How does an antibody get a grip on a surface where greasy and charged side chains sit side by side? The target here, a GIY-YIG domain-containing protein from candidate phyla bacteria, poses that problem near its C-terminus, where a helix mixes leucines, valines and aromatic rings with acids and bases. A binder has to cover the nonpolar parts without leaving polar groups cut off from water and short of partners.

The target sequence is: MYYVYLLVSLKTKELYIGYTNNLEKRLGAHNTNKSYSTKNKGPWIVVYCEMYKSKEDAKIREHRLKNYGQALNELKKRITGSLSLANLVREEVYKFGT

The starting antibody Fv is: VH: QLQLQESGPGLVKPSETLTLTCTVSGGSMSLFLGFEVWIRQPPGKGLEWIGHILARSAPVYNPSLKSRVTVSVDTSKNQFSLKLNSVAATDTALYYCARGPRPTSKSSKPIWGQGTLVTVSS VL: QSALTQPASVSGSPGQSITISCTGTSSDARLLKYVSWYQQHPGKAPELMIYKVSNRASGVSDRFSGSKSGNTASLTISGLQAEDEADYYCSSVNDDLQLVFGGGTKLTVL

Predicted structure:
Amino acid sequence: MYYVYLLVSLKTKELYIGYTNNLEKRLGAHNTNKSYSTKNKGPWIVVYCEMYKSKEDAKIREHRLKNYGQALNELKKRITGSLSLANLVREEVYKFGT
Amino acid sequence: QLQLQESGPGLVKPSETLTLTCTVSGGSMSLFLGFEVWIRQPPGKGLEWIGHILARSAPVYNPSLKSRVTVSVDTSKNQFSLKLNSVAATDTALYYCARGPRPTSKSSKPIWGQGTLVTVSS
Amino acid sequence: QSALTQPASVSGSPGQSITISCTGTSSDARLLKYVSWYQQHPGKAPELMIYKVSNRASGVSDRFSGSKSGNTASLTISGLQAEDEADYYCSSVNDDLQLVFGGGTKLTVL
């Protein structure tokens, strides 16, 4: 199985779009600063994931999400609750410590 | 009702590793969400944050302890843990585990364990 | 030393109002974006009283209020009562999601 995924930085609120055949391992790499593109912007959480049997279908989807604003905007409309999850998670810290 | 209980040694020798476990009861730990926190309080002194794990992301640590500390979660055992390497007398403290409030509940409050005293002595 | 400074002690008589301050440094100006306050009675775990500057936690009396001005947050306790005698800690979270506690303030009810 091949995955196209969206991360939200709990630190910066930035989105990251990625592709992998092992989501758990790849998220671990992002959160241990072993990934150059997300280094020093952790912690990251997954807010959306798509699964494909075809590697090529997943790569085409990743490319479209990264490079075509309309594709990303249409996805965002479907996942507004999931995108707000990072704010809810940050609120746990603020309610605990702030 | 969800409850936290710290467990581990009450006495640790200098230079050894302190390991504490926090057991969650009265509910399950989420696979994807959660806010697990370790705090300590030296006798007669103030609260010091050690580190935490938020939403199963990478741990965040107090910079003064970062080189010696590891925090981890084991959802299958309903536990989260603290490991502190190379302890010294200054690590003598009451150690608390805590859990952040549920993100979906406005009335939810943080939950603290009762604390466990750890003395570092020869 | 904590980046959040509190007075070591404050005191008041029953029925009075008292204020406990929590001040950040200028280098940590974002540190006090939000502030929480904890009450700790002897031998007990801390209990959250105020979060996000001014929101009372569930079950907390409206005698407790929080505010902030510049780099200083304040906890105000009106109608002071004997059971308010405790240690009080402010805390905050910086942009790196690091949690900071103030040094604590001992409140004595005379």

Residues are numbered sequentially along each chain. Binder residues are labelled heavy or light, and unlabelled ones belong to the target. The structures are predicted, and every change in binding is computed from them rather than measured.

The first design combines heavy S57->G + heavy R102->E, in CDR-H2 and CDR-H3. The starting antibody cannot be placed reliably on the target, so neither old residue has known contacts. The pair ranks about the same as the start, which remains the running best. Even with a hydroxyl removed and a charge reversed, the placement is too uncertain to interpret.

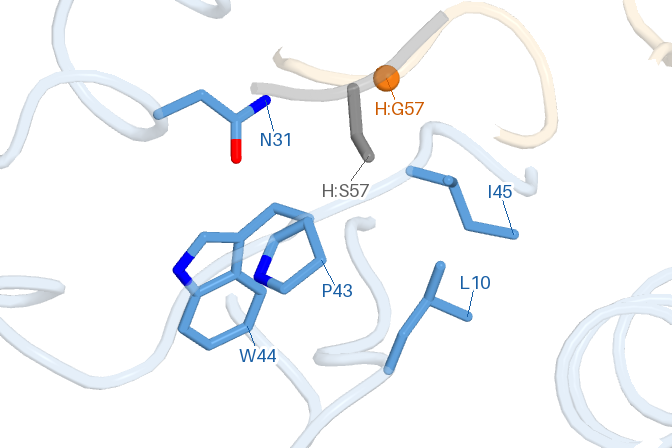
Heavy S57->G, with the old side chain in gray, the new residue in orange, and target L10, N31, P43, W44 and I45 in blue. Here and below, any dashes link polar atoms that lie close in one sampled model; the text counts only contacts that most of the models share.

Heavy S108->E puts an acid in CDR-H3, replacing a serine whose partners are likewise unknown. Predicted binding hardly moves, and the swap is dropped. There is still no trustworthy picture of the complex.

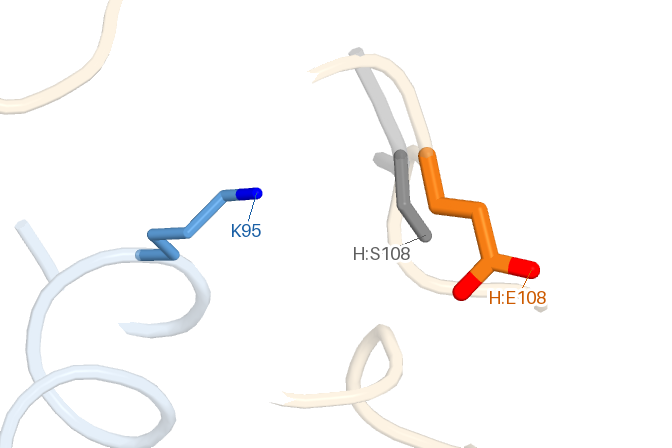
Heavy S108->E, shown with target K95.

Light L97->F exchanges a CDR-L3 leucine, also without assignable contacts, for an aromatic ring. This design is a far better predicted binder and becomes the running best. The antibody now has a defined position, with light F97 lying against L10, P43, R90 and V93. A broad, flat side chain probably suits this spot because it can span target loops and helix together, covering nonpolar surface on both.

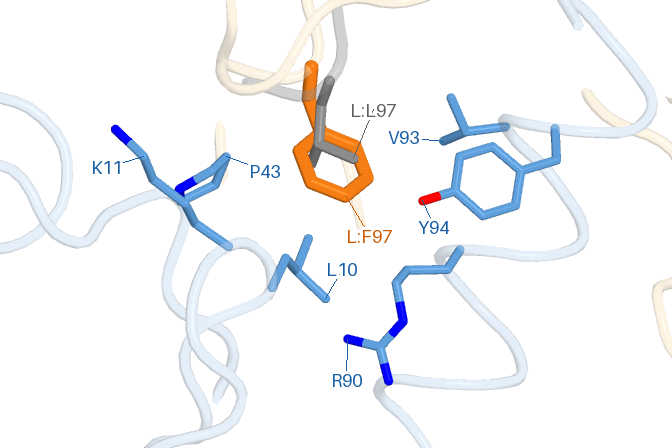
Light L97->F among target L10, K11, P43, R90, V93 and Y94.

In the same loop, light D95->Y replaces an aspartate that only grazes K11. The swap is predicted to be tolerated, without enough benefit to be kept. The tyrosine rests against K11, and light V35 gains a hydrogen bond to T98, backbone to backbone, but these additions do not translate into an advantage.

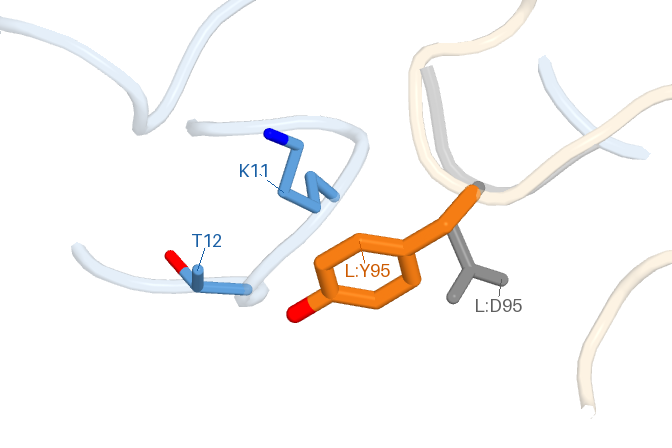
Light D95->Y beside target K11 and T12.

Next door, light D96->G removes an aspartate that forms a salt bridge with K11. The design ranks level with the running best, which stays in place. Glycine only brushes G42 and P43, light S36 shifts its hydrogen bond from the backbone of G97 to that of T98, and light V93 leaves G97. The salt bridge may be worth little, as often happens when water competes for both charges.

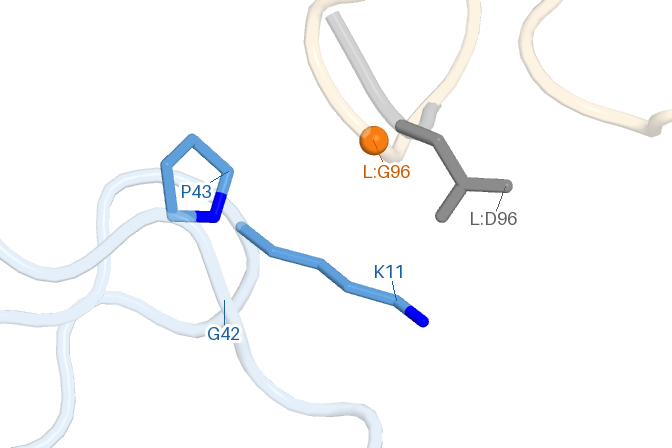
Light D96->G with target K11, G42 and P43.

Light Y34->F takes the hydroxyl off a CDR-L1 ring that contacts Y94 and T98. The modelled interface holds steady, and the tyrosine is retained. Phenylalanine keeps T98 but loses Y94, while light Y38 loses its packing against F96. The hydroxyl appears dispensable in this setting.

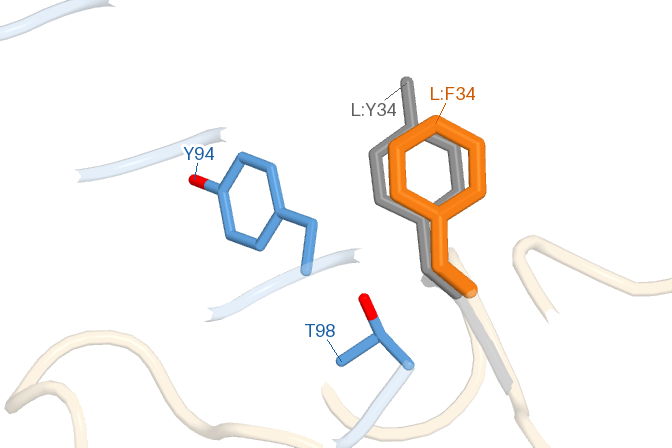
Light Y34->F near target Y94 and T98.

Heavy P103->Y + light S91->Q enlarges a residue on each chain. The CDR-H3 proline sits against L88, E91 and E92, while the CDR-L3 serine touches G97 and hydrogen bonds to its backbone. Together the swaps are expected to hurt, and neither is kept. The tyrosine contacts L85, L88 and E92, and its backbone bonds to E92. The glutamine bonds to the backbones of G97 and T98, and light S36 also bonds to T98, but light Y38 comes away from F96. Extra bulk may disturb the fit, though neither swap can be blamed alone.

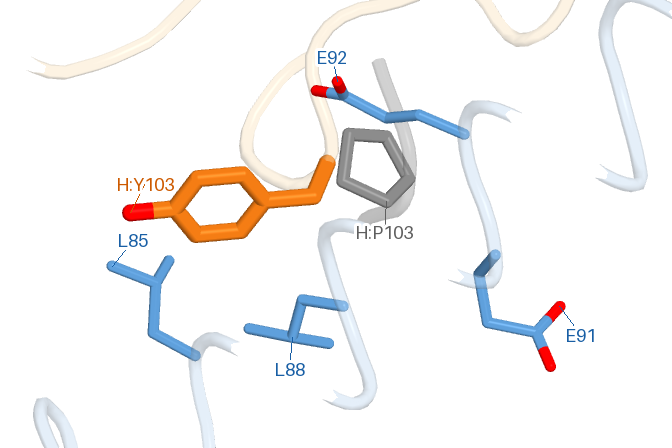
Heavy P103->Y alongside target L85, L88, E91 and E92.

Heavy F35->L + heavy P103->A changes that proline again, along with a CDR-H1 phenylalanine that meets E92, V93 and F96. The modelled interface improves, and both swaps enter the running best. Leucine keeps the same partners as the ring, and alanine keeps L88 and E91. The backbone of heavy G34 gains a hydrogen bond to E92, and light F97 takes over contact with Y94 from light Y34. Smaller residues may let the helix settle more comfortably, but the credit belongs to the pair.

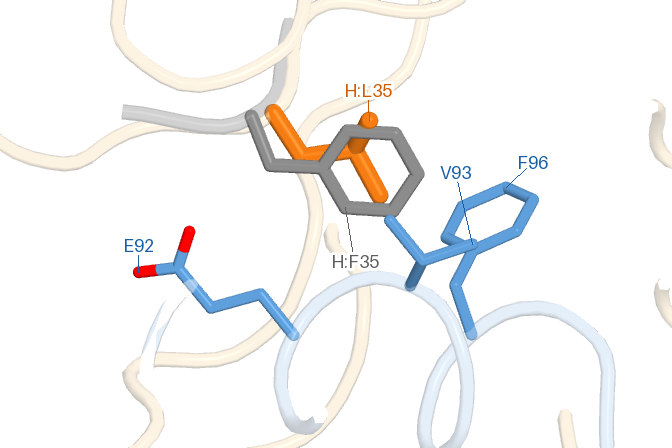
Heavy F35->L with target E92, V93 and F96.

Heavy S108->G strips the side chain from a serine whose backbone now hydrogen bonds to K95. The ranking is essentially unchanged, so the serine stays. Glycine has no consistent target contact, and some packing against E91, K95 and F96 is lost elsewhere. However, the backbone of heavy A103 picks up a bond to K95, which may compensate.

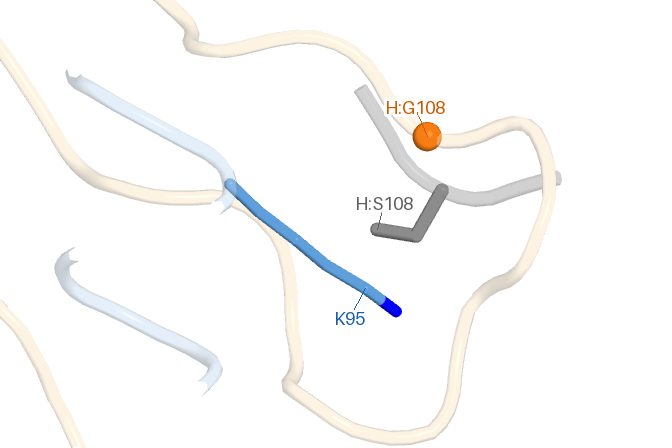
Heavy S108->G and target K95.

In CDR-H2, heavy A58->G deletes a methyl group from a residue at the fringe of N31, P43, W44 and I45. The result is a poorer predicted binder and is set aside. Glycine skims L27, N31 and W44, and heavy S57 gains contacts with I45 and the backbone of V46. Meanwhile, heavy G34 loses its bond to E92 and heavy L54 leaves V93. A more flexible loop may be drifting toward the target's strand at the expense of the helix.

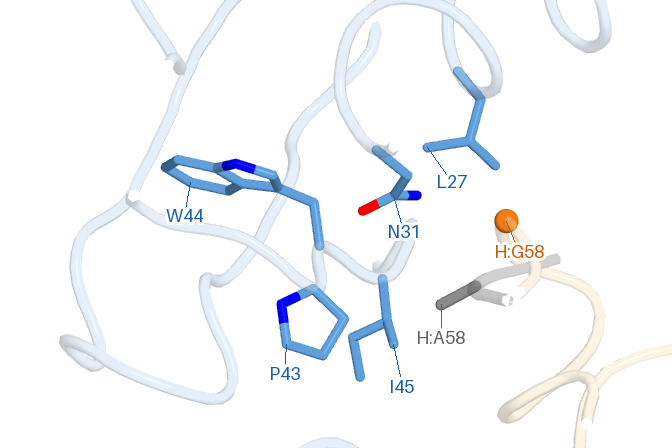
Heavy A58->G near target L27, N31, P43, W44 and I45.

Light L99->G removes a CDR-L3 leucine that lies against F96 and G97. The swap is predicted to be advantageous and is carried forward. Glycine itself scarcely reaches T98, but heavy W49 now packs against that residue and heavy H52 hydrogen bonds to its backbone. Light Y34 moves from T98 to Y94, and some heavy-chain packing against V93 and E91 is lost. The likely gain is room for the target's final residue to reach the heavy chain.

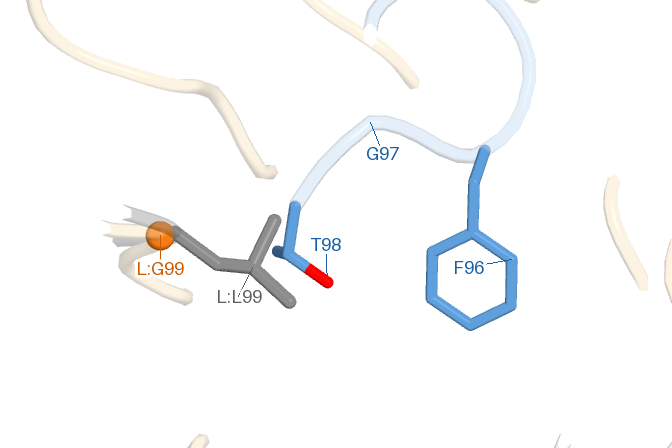
Light L99->G with target F96, G97 and T98.

Heavy L33->T + heavy G34->N alters neighbours in CDR-H1, where the leucine contacts L85 and L88 and the glycine now makes only faint contact with E92. This design ranks better and takes over as the running best. Threonine merely brushes E92, but asparagine fits against V89 and E92, hydrogen bonding to the glutamate through both backbone and side chain. Heavy P101 and heavy A103 also close in on E92, while heavy T104 leaves L88. Giving the carboxylate good partners plausibly outweighs the lost nonpolar contact, although this design cannot separate the two swaps.

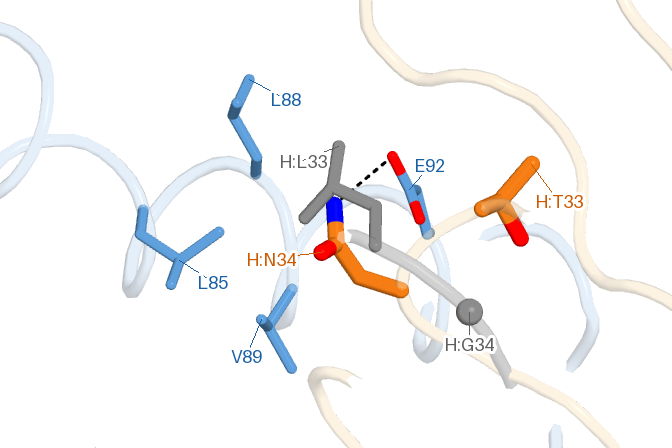
Heavy L33->T + heavy G34->N beside target L85, L88, V89 and E92.

Light G99->R puts a long, charged side chain where glycine just reaches T98. The modelled interface deteriorates, so glycine remains. Arginine contacts G97 and T98 and bonds to the backbone of V93, and heavy L35 gains contact with E92. Yet heavy W49 and heavy H52 both lose T98, and light S36 loses its bond to K95. Like leucine before it, arginine seems to take up space that the target's tail could use.

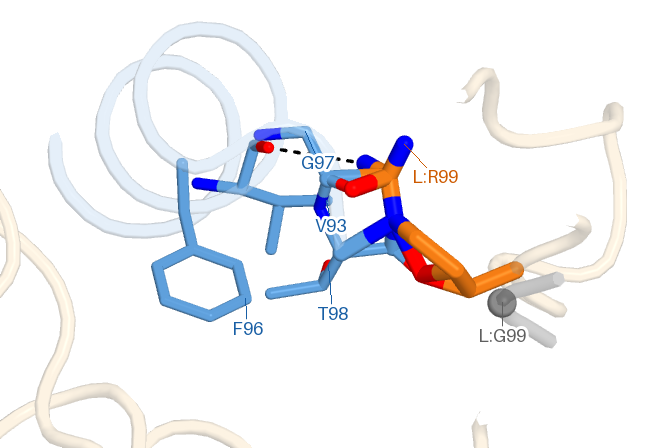
Light G99->R among target V93, F96, G97 and T98.

Heavy N34->A trims the asparagine that touches V89 and hydrogen bonds to E92. This is predicted to be damaging and is not adopted. Alanine manages only a glancing contact with E92, much as glycine did. Because heavy T33 is unchanged, the comparison supports a contribution from the asparagine itself, probably through its reach and its hydrogen-bonding amide.

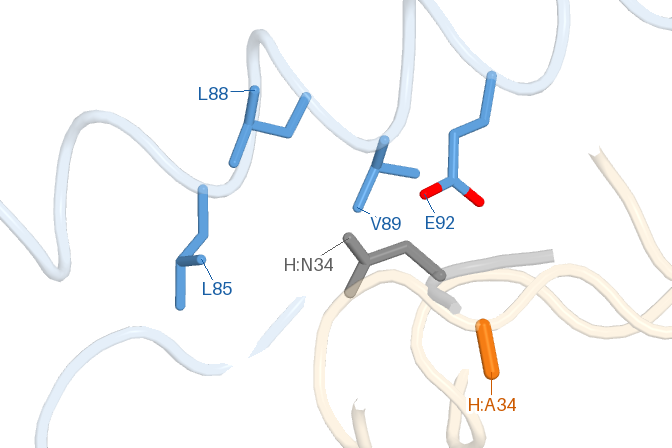
Heavy N34->A with target L85, L88, V89 and E92.

Light D95->Y comes up again on the updated running best, where the aspartate is still at the edge of K11. Once more the predicted effect is neutral, and the swap is left out. This time even the tyrosine hardly meets K11, suggesting a peripheral position.

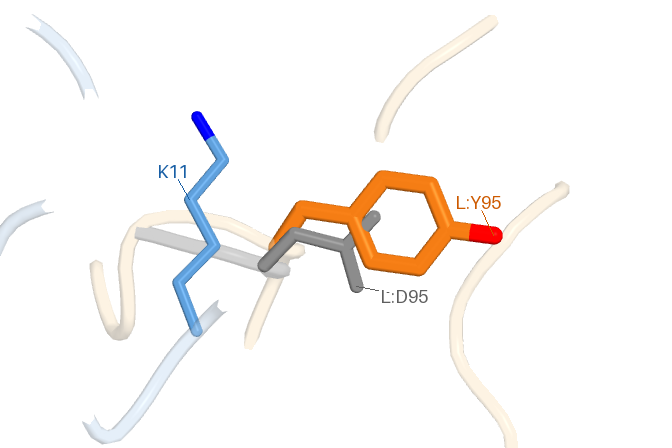
Light D95->Y next to target K11.

Heavy L35->Y + light S36->H introduces rings in CDR-H1 and CDR-L1. The leucine rests against V93 and F96, and the serine hydrogen bonds to the backbone of K95. The design ranks far worse and is discarded. Tyrosine contacts V93 and G97 and bonds to the backbones of F96 and G97, while histidine contacts F96 and T98 and bonds to the backbone of G97. In exchange, heavy N34 loses its backbone bond to E92, heavy I39 loses F96, and heavy H52 loses its bond to T98. Light R30 also ends up near the similarly charged R90. Crowding around the tail is a plausible cause, with each swap's share unknown.

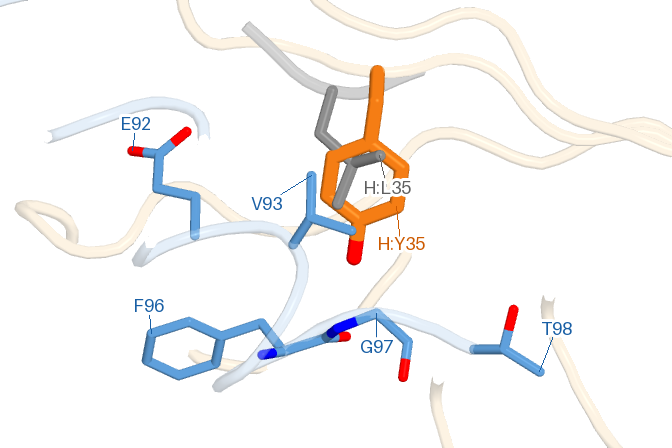
Heavy L35->Y among target E92, V93, F96, G97 and T98.

The best design overall carries heavy L33->T + heavy G34->N + heavy F35->L + heavy P103->A + light L97->F + light L99->G. It is a far better predicted binder than the start, and its interface is modelled with confidence.

Its sequence is: VH: QLQLQESGPGLVKPSETLTLTCTVSGGSMSLFTNLEVWIRQPPGKGLEWIGHILARSAPVYNPSLKSRVTVSVDTSKNQFSLKLNSVAATDTALYYCARGPRATSKSSKPIWGQGTLVTVSS VL: QSALTQPASVSGSPGQSITISCTGTSSDARLLKYVSWYQQHPGKAPELMIYKVSNRASGVSDRFSGSKSGNTASLTISGLQAEDEADYYCSSVNDDFQGVFGGGTKLTVL

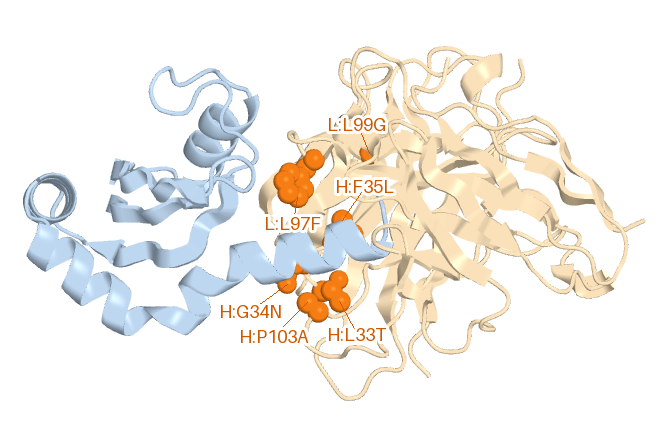
The whole final complex, with the target in pale blue, the binder in pale orange and side chains that differ from the start as orange spheres.

For this target, the predictions favor an aromatic anchor, a polar partner for the helix and space for the tail. The anchor is phenylalanine at light 97, spanning L10, P43, R90, V93 and Y94. The polar partner is asparagine at heavy 34, which hydrogen bonds to E92 alongside the backbone of heavy A103. The space comes from glycine at light 99, with T98 meeting heavy W49 and heavy H52. Nearby, F96 sits in a largely nonpolar pocket that includes heavy L35, heavy V37, heavy I39, heavy W112 and light Y38. Modest side chains, leucine at heavy 35 and alanine at heavy 103, are favored as a pair.

The predictions argue against long side chains at light 99, alanine at heavy 34 and glycine at heavy 58. They also disfavor the bulkier pairs tried at heavy 35 with light 36 and at heavy 103 with light 91, while the acids near K11 seem to matter little individually. An added hydrogen bond is no guarantee of better predicted binding here, especially when it comes at the cost of the fit around E92, F96 and T98.